# Editing a nanobody against a DUF3168 protein

The target is a DUF3168 domain-containing protein, named for a domain of unknown function. The site of interest spans several strands and their neighbouring loops, mixing hydrophobic side chains with many acidic ones. The binder is a 124-residue nanobody. Every structure and binding outcome here is computed, and none has been measured.

Target sequence: MRLETIIERTRALGLPLAKDEFRETKETPLPELPYLVYITPQDNVSKSDDGTVGVRAIQAAIELYTDKIADSSLEKDIEQKVLYDVGFNKFQETIQSEDMVQTAYEFTIYEKIRKRGQ

Starting nanobody: QWQLVESGGGLVQAGGSLRLSCTASGRTVSYNAMGWYRQTAGNEREWVAYIASDGYTKYADSVKGRFTISRDNAKNTVYLQMNSLKPEDTAVYYCAAYVGNTGYYEDPDGAASWGQGTPVTVSS

Predicted structure:
């Protein structure tokens, strides 16, 4: 499976979506809640293979930002429409200074490594 | 929930160097921004350095060019390399974990988890 497949499913939810963070500028304020972020950490891990076809382990996360933790249909949408075929760990944290809740889905994607020239 | 433990503090003469470490347990920090703060007696915690999950860094003006924050996600650890130390760098240094990569790093109330602190003393 490719990480891009998960990102495409996430984008299809129709909420504002950014990689790593929404960068607030004078011209680009933060979106209204709810919004989504996806995280691809600094890659410092690779798996060895048998020398013919490699598999890369990609750590990733999807983060949902809301103003409440009440029974959210958005959590169900992520779990049932985006991550239905991927194992994940789910965490919820309050961001006290912003009156927001983050719901984070942390997972690993295993992608086939292609040689140069595809 | 992260449990953060700092180490590497101590006594050093001005012009010297120290490397602080912050090791997380309970949850990986790979997806989160991490930071360092410092505090002197009678003062509020002061932001020192920030590192996002993708390796992007920022520094307080007072430490730019002297301090380097880095991360090793495989070890669940964040480092602060402190060079050219000055007596005004004397403080208790705290590691912080943030929810996501948000720009809350200059406000101590933006941190979700804190370490216990590691004292650094720089003698003249």
């Amino acid at each position: 499976m490719r990480l891009e497949t998960i990102i495409e499913r996430t984008r299809a939810l129709g909420l504002p979506l950014a990689k790593d963070e929404f960068r607030e500028t004078k011209e680009t304020p933060l979106p209204e809640l709810p919004y989504l972020v996806y995280i691809t950490p600094q890659d410092n891990v690779s798996k060895s293979d048998d020398g013919t076809v490699g598999v890369r382990a990609i750590q990733a996360a999807i983060e949902l930002y809301t103003d409440k933790i009440a029974d959210s249909s958005l959590e169900k949408d992520i779990e049932q429409k985006v991550l239905y075929d991927v194992g994940f760990n789910k965490f919820q944290e309050t961001i006290q200074s912003e009156d927001m809740v983050q719901t984070a889905y942390e997972f690993t994607i295993y992608e086939k490594i292609r040689k140069r020239g595809q | 929930q992260w449990q953060l433990v700092e180490s590497g503090g101590g006594l050093v003469q001005a012009g010297g160097s120290l490397r602080l470490s912050c090791t997380a347990s309970g949850r990986t920090v790979s997806y989160n921004a991490m930071g360092w703060y410092r505090q002197t007696a009678g003062n509020e915690r002061e932001w020192v350095a920030y590192i996002a999950s993708d390796g992007y860094t920022k520094y307080a003006d007072s430490v730019k060019g002297r301090f380097t924050i880095s991360r090793d996600n495989a070890k669940n650890t964040v480092y602060l390399q402190m060079n050219s130390l000055k007596p005004e760098d004397t403080a208790v240094y705290y590691c912080a974990a943030y929810v996501g990569n948000t720009g809350y790093y200059e406000d101590p109330d933006g941190a979700a988890s804190w370490g216990q602190g590691t004292p650094v003393t720089v003698s003249s």

Residues are numbered sequentially along each chain, without an antibody numbering scheme. In the starting model, the nanobody's first binding loop, CDR1, places R27, S30 and Y31 across the target's strands and nearby P41. CDR2 brings S53 and D54 to target Q42 and D20. CDR3 sets V99 against target I95 and N101 beside target D20.

Each candidate is made from the running best, initially the starting nanobody, and compared with it. Edits always name nanobody residues.

Candidate 1. Q: What does Y31N+N101S do? Y31 lies against target I39, P41, Q59, A60, A61 and E106, while N101 hydrogen-bonds to the backbone of target D20. A: Predicted affinity falls sharply, and the edits are dropped. No reliable bound arrangement emerges. Asparagine probably cannot cover the surface that the aromatic ring did, and serine may be too short to reach D20.

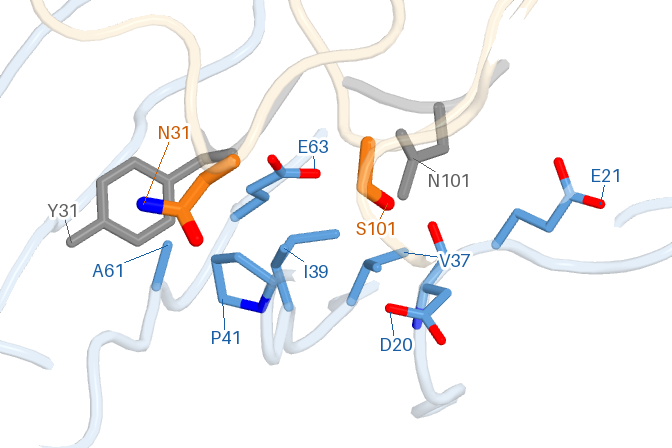
Y31N+N101S is laid onto the earlier pose near target D20, I39, P41 and A61, with old side chains gray, new ones orange and target residues blue. Here and below, any dashes link polar atoms that lie close in one sampled model; only those that persist from model to model count as bonds in the text.

Candidate 2. Q: How does S30M+S53W fare? S30 rests on target P41, and S53 makes a backbone-to-backbone hydrogen bond with target Q42. A: The pair is predicted to destabilize the complex and is set aside. The nanobody's placement becomes uncertain. A backbone bond needs no particular side chain, but it does need a close approach, which bulky tryptophan could obstruct.

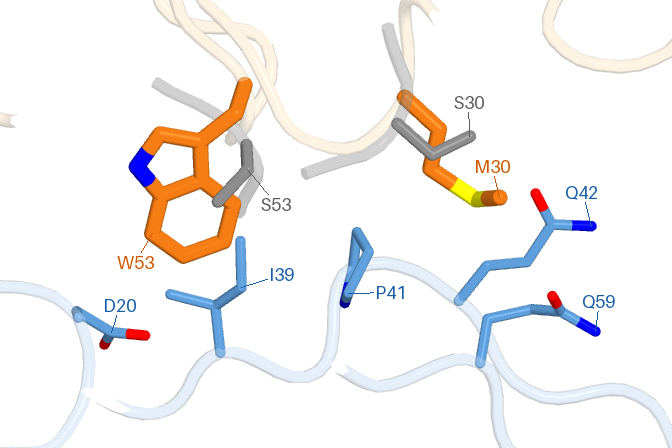
S30M+S53W is shown with target D20, P41, Q42 and Q59.

Candidate 3. Q: What follows from V99P+N101S? V99 sits against target E93, I95 and Q102, and N101 bonds to the target's D20 backbone. A: There is a large fall in predicted affinity, so the start remains the running best. The model settles on no dependable pose. Proline restricts the backbone and could reshape CDR3, though its effect cannot be separated from the serine's.

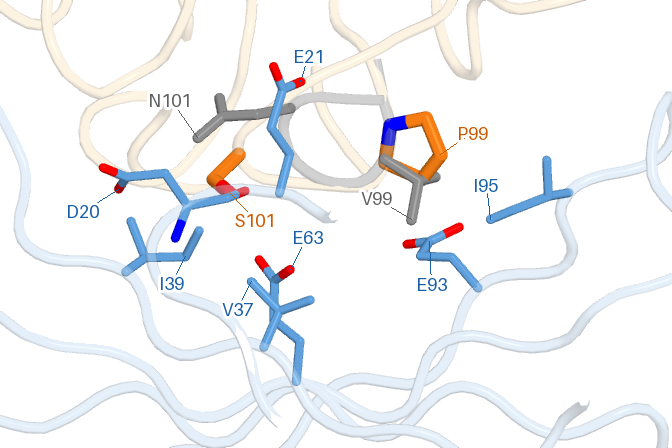
V99P+N101S is overlaid on the earlier pose beside target D20, E93 and I95.

Candidate 4. Q: What about D54T+N101Y? D54 holds its negative charge close to that of target D20, whose backbone is N101's partner. A: These edits are predicted to destabilize the complex greatly and are discarded. No trustworthy contacts can be read. Threonine should ease the repulsion, but any benefit may be outweighed by swapping a compact hydrogen-bonding amide for a large ring.

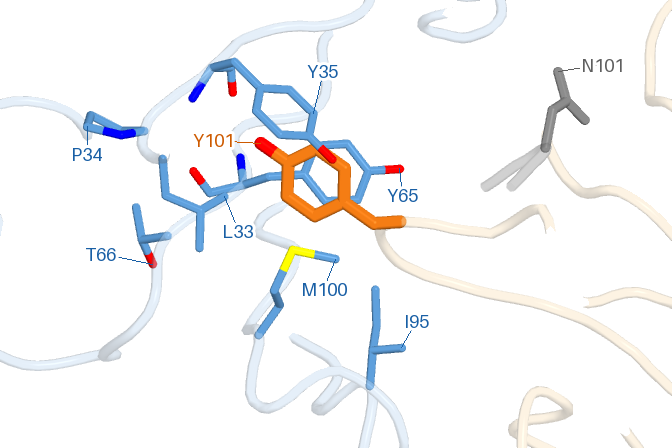
N101Y is placed on the earlier pose among target Y35, Y65, I95 and M100.

Candidate 5. Q: How does the complex respond to R27K+G100Y? R27 lies on target F91 and forms salt bridges with E93 and E106, while G100 grazes target E63, Y65 and Q102. A: Predicted affinity falls steeply, and neither edit stays. The binding geometry is unresolved. Lysine keeps the charge but lacks arginine's flat, branched tip for bridging acids, and tyrosine may not fit where glycine did.

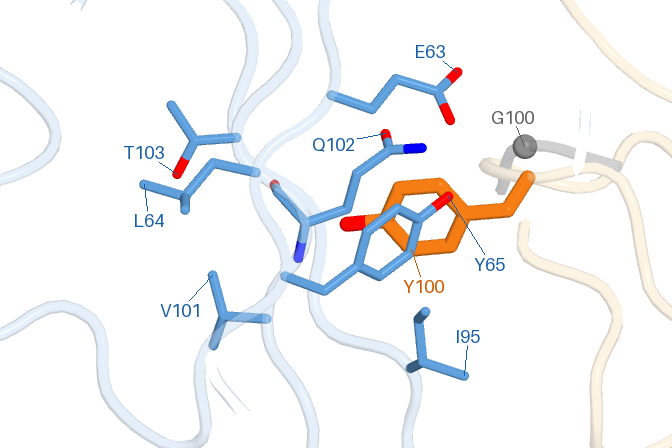
G100Y is superimposed on the earlier pose near target E63, Y65 and Q102.

Candidate 6. Q: Where does R27K+S30Y+T102L lead? R27 links target E93 and E106, S30 meets target P41, and T102 brushes target E21. A: It leads to a large fall in predicted affinity, leaving the running best unchanged. No convincing pose is found. Lysine at 27 is again a suspect, but the added bulk at 30 or 102 could also be responsible.

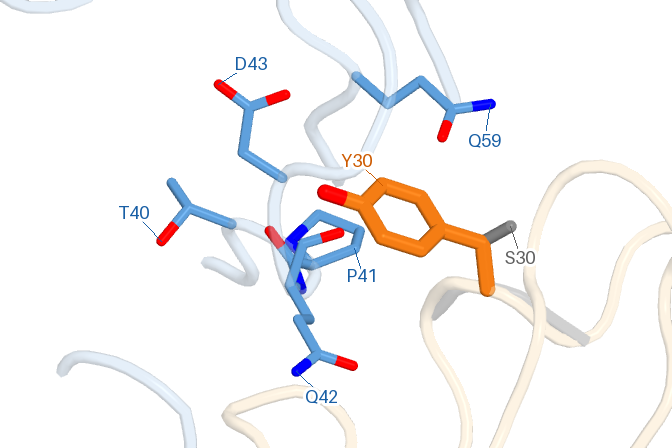
S30Y is laid onto the earlier pose beside target P41, Q42 and Q59.

Candidate 7. Q: What happens with Y31E+V99L? Y31 covers the target patch around I39 and A61, and V99 contacts target E93, I95 and Q102. A: The candidate is predicted to destabilize the complex severely and goes no further. Its placement is unreliable. Glutamate would bring a negative charge onto a partly hydrophobic patch beside target E106, which is plausibly costly.

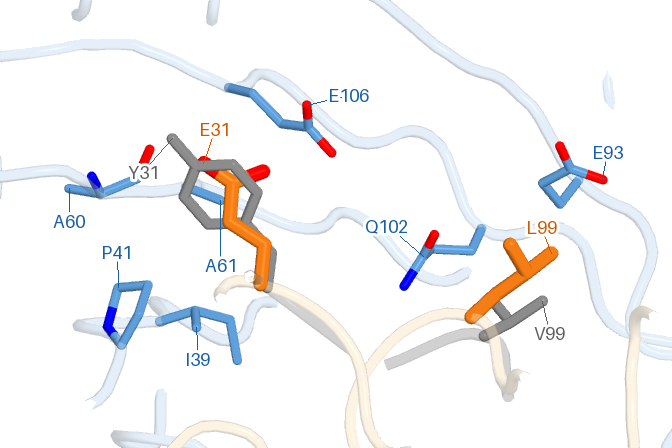
Y31E+V99L is overlaid on the earlier pose with target I39, A61, E93 and E106.

Candidate 8. Q: What is the effect of S30E+Y31N? Both original residues touch target P41, with Y31 extending across Q59, A60 and A61. A: Predicted affinity falls far below that of the start, which is retained. The model cannot place this nanobody with confidence. An acid and a small amide are probably poor partners for the nonpolar surfaces of proline and alanine.

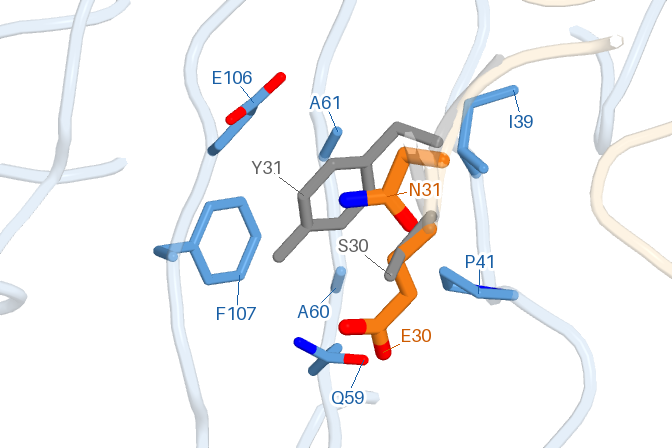
S30E+Y31N is set on the earlier pose near target P41, Q59, A60 and A61.

Candidate 9. Q: And S30E+Y31N+V99G? Besides the CDR1 residues on target P41, this changes the valine that meets target E93, I95 and Q102. A: The combination is predicted to destabilize the complex strongly and is dropped. Again there is no clear pose. Glycine removes the valine side chain and may loosen CDR3, although the other two edits already produced a large loss without it.

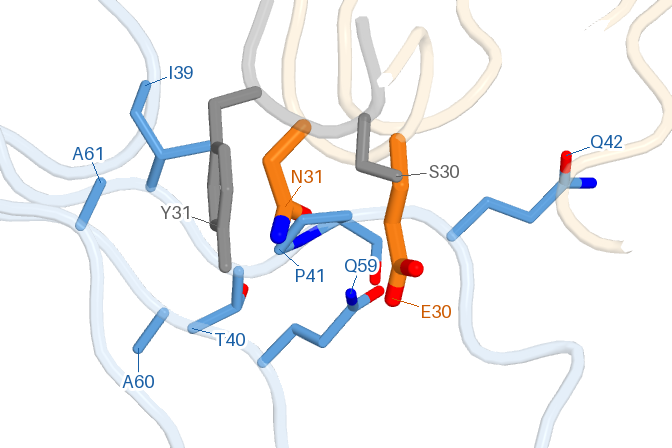
S30E and Y31N are placed on the earlier pose beside target I39, P41, Q42 and Q59.

Candidate 10. Q: How does Y31W+G55E compare? Y31 occupies the target surface from I39 and P41 across to E106, and G55 only skims target Q42. A: Predicted affinity falls a long way, and the start stands. The bound arrangement is uncertain. Tryptophan is aromatic but may be too large here. Alternatively, glutamate may disturb a CDR2 turn that relies on glycine's flexibility.

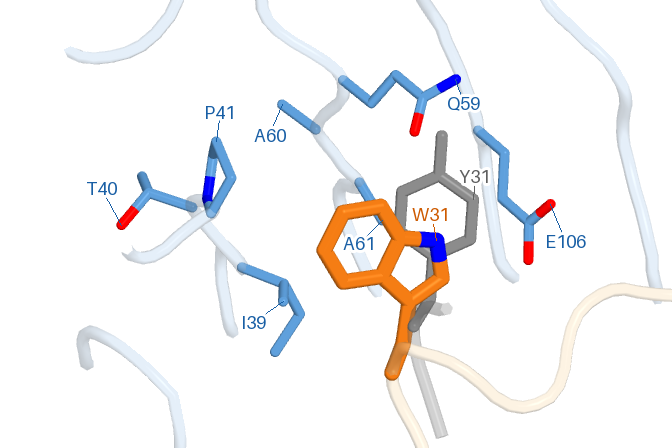
Y31W is shown among target I39, P41, A61 and E106.

Candidate 11. Q: What comes of Y31N+V99S+N101S? The original residues contact the target's I39 patch, its I95 patch and its D20 backbone, respectively. A: Together the edits are predicted to destabilize the complex greatly, and none is kept. No credible pose remains. Shrinking all of these side chains probably removes too much contact surface, though their individual costs are unknown.

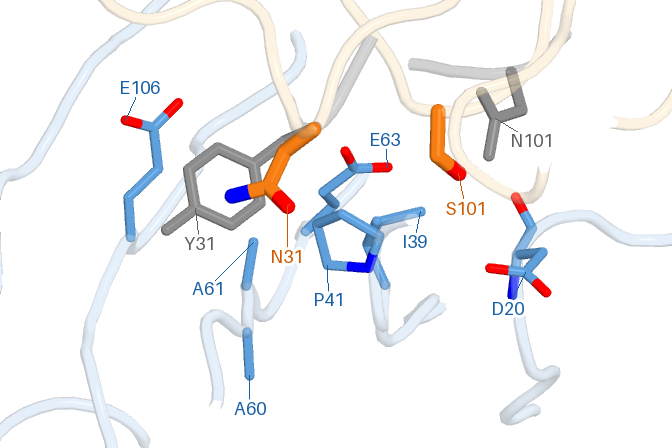
Y31N and N101S are overlaid on the earlier pose near target D20, I39, P41 and A61.

Candidate 12. Q: What does S30M+T102R do? S30 rests on target P41, and T102 has only glancing contact with target E21. A: Predicted affinity rises sharply, and this becomes the running best. M30 reaches target N44 and Q59 as well as P41, while R102 lightly touches target E21, F22, L30 and E98. Nanobody framework residue R71 gains a backbone hydrogen bond to target Q42. Wider packing and a positive charge among acids may both help. Since S30M also appears in candidate 2, S53W now looks the likelier cause of that loss.

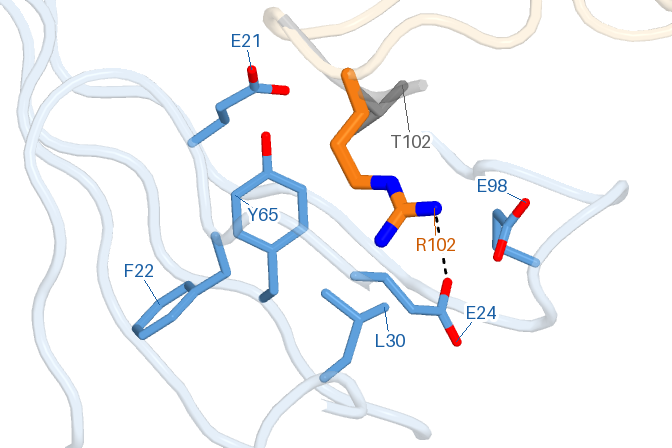
T102R is shown with target E21, F22, L30 and E98.

Candidate 13. Q: How does T28G+M30I+D54Y fare? T28 grazes target E106, M30 meets target P41, N44 and Q59, and D54 presses against the similarly charged target D20. A: The edits are predicted to stabilize the complex and join R102 in the new running best. G28 makes no steady contact, and I30 keeps target P41 and Q59. Y54 lies against target D20 and E21 and hydrogen-bonds to E21, which nanobody N101 now also touches. Trading repulsion for packing and a hydrogen bond is a plausible explanation, but no edit is tested alone.

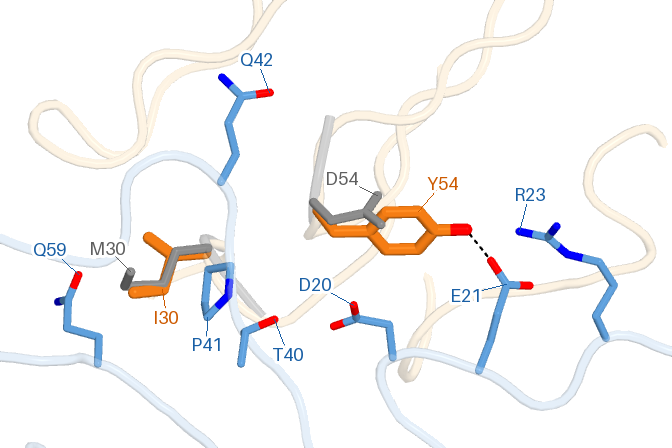
M30I and D54Y are shown with target D20, E21, P41 and Q59.

Candidate 14. Q: What happens when I30S+Y54D restores two starting residues? I30 contacts target P41 and Q59, and Y54 engages target D20 and E21. A: Predicted affinity falls steeply, so I30 and Y54 stay. S30 hardly reaches P41, D54 again sits against the negative D20, and nanobody Y31 loses a hydrogen bond to the target's A60 backbone. Because G28 and R102 are unchanged, the loss belongs to this pair, probably through reduced packing and renewed repulsion.

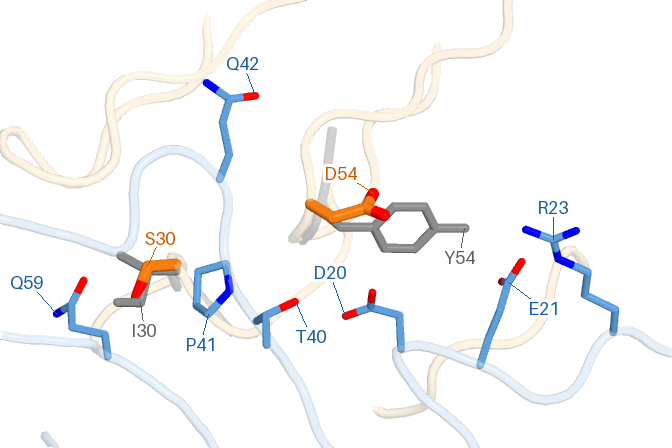
I30S+Y54D is shown beside target D20, E21, P41 and Q59.

Candidate 15. Q: What about G55Y+G100S+N101D? G55 brushes target Q42, G100 skims target E63, Y65 and Q102, and N101 bonds to the target's D20 backbone while touching E21. A: This set is predicted to destabilize the complex severely and is discarded. It yields no reliable pose. Aspartate would lose asparagine's hydrogen-bond donor and add negative charge beside target acids. Replacing the glycines could also strain the loops.

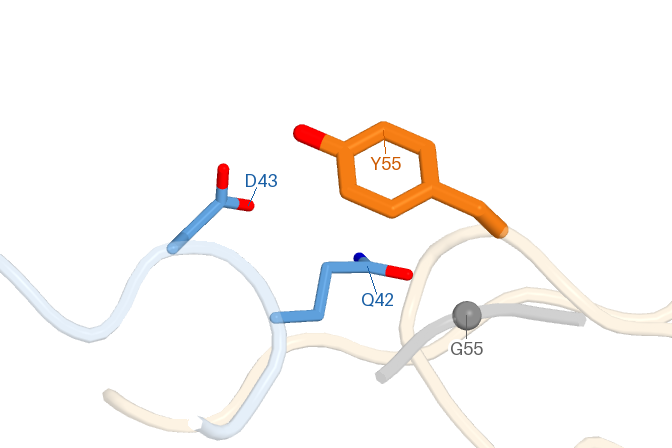
G55Y is laid onto the earlier pose next to target Q42 and D43.

Candidate 16. Q: Where does R27N+I30V lead? R27 rests on target F91 and pairs with E93 and E106, while I30 sits against target P41 and Q59. A: The fall in predicted affinity is large, and the running best holds. The nanobody's position is unresolved. Valine is a modest trim, so the likelier problem is asparagine, which is short and has no charge for salt bridges.

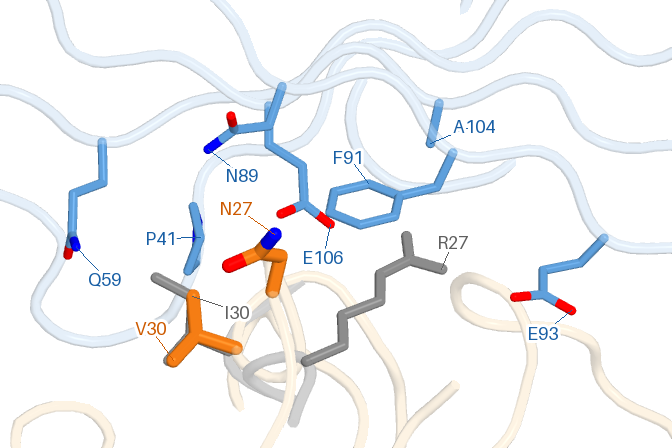
R27N+I30V is superimposed on the earlier pose with target P41, F91, E93 and E106.

Candidate 17. Q: How does the complex respond to I30H+V99L? I30 touches target P41 and Q59, and V99 touches target E93, I95 and Q102. A: Predicted affinity falls heavily, and both edits are dropped. H30 keeps P41 and hydrogen-bonds to Q59, while L99 keeps E93 and I95 but loses Q102. Elsewhere, nanobody R27 loses its salt bridge to target E93, and R71 loses its packing and backbone bond with target Q42. The new shapes may shift the nanobody enough to cost more than the added hydrogen bond provides.

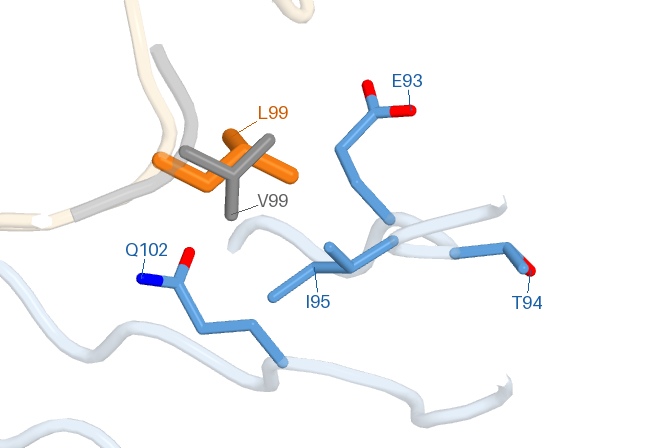
V99L is shown against target E93, I95 and Q102.

Candidate 18. Q: What is the effect of R27L+I30W? R27 spans target F91, E93 and E106, and I30 lies on target P41 and Q59. A: The pair is predicted to destabilize the complex greatly and is not carried forward. No dependable arrangement appears. Leucine might suit F91 but cannot pair with the glutamates, and tryptophan may crowd the space by P41.

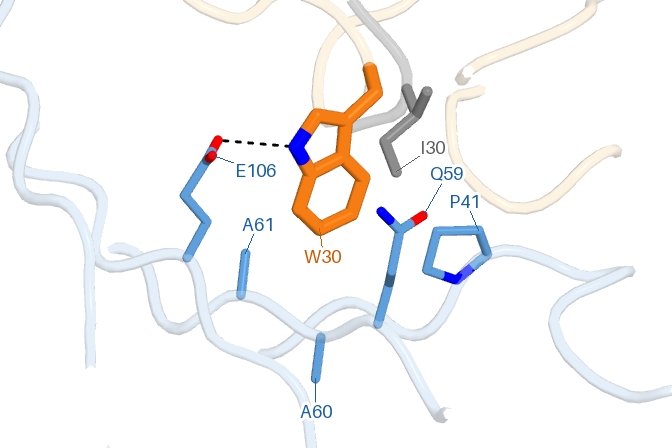
I30W is shown near target P41, Q59, A60 and A61.

The overall best is candidate 13, which differs from the start by T28G+S30I+D54Y+T102R. Its predicted affinity is far higher than the starting nanobody's, and its interface is modelled with confidence.

Final nanobody: QWQLVESGGGLVQAGGSLRLSCTASGRGVIYNAMGWYRQTAGNEREWVAYIASYGYTKYADSVKGRFTISRDNAKNTVYLQMNSLKPEDTAVYYCAAYVGNRGYYEDPDGAASWGQGTPVTVSS

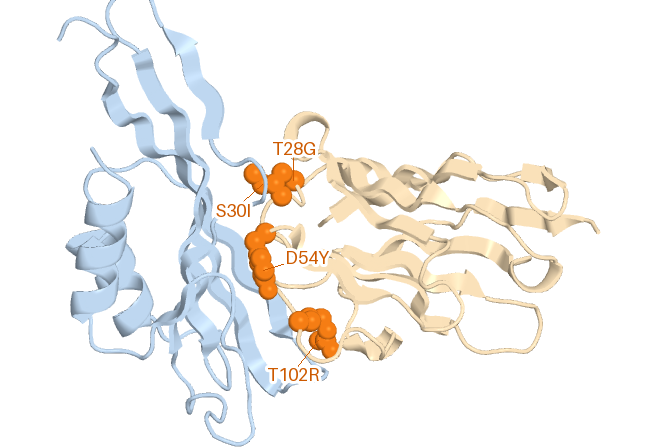
The whole final complex has the target in pale blue and the nanobody in pale orange, with side chains that differ from the start as orange spheres.

Against this target, the predictions favor a binder that covers the hydrophobic patches and complements the acids around them. In CDR1, that means arginine at 27 to lie on target F91 and bridge E93 and E106, and a medium-sized hydrophobic residue at 30, isoleucine or methionine, for target P41 and Q59. Tyrosine at 31 covers the target's I39 and A61 patch and bonds to the A60 backbone.

Along the target's acidic loops, the favored residues are tyrosine at 54 against D20 and E21, asparagine at 101 for the D20 backbone, and arginine at 102, which forms a salt bridge with target E98 in the final model. A compact valine at 99 suits target E93, I95 and Q102. Nanobody S53, R71 and N73 hold target Q42 through hydrogen bonds involving backbone atoms, and framework W2 rests on target E93.

The predictions disfavor acidic side chains facing the target's acids, very bulky residues at 30 and 53, and the replacements tried for nanobody R27, Y31, G55, G100, V99 and N101, including mild ones such as R27K and V99L. Every candidate combines edits, so these preferences are inferred from combinations, and whether any of the designs binds is a question for experiment.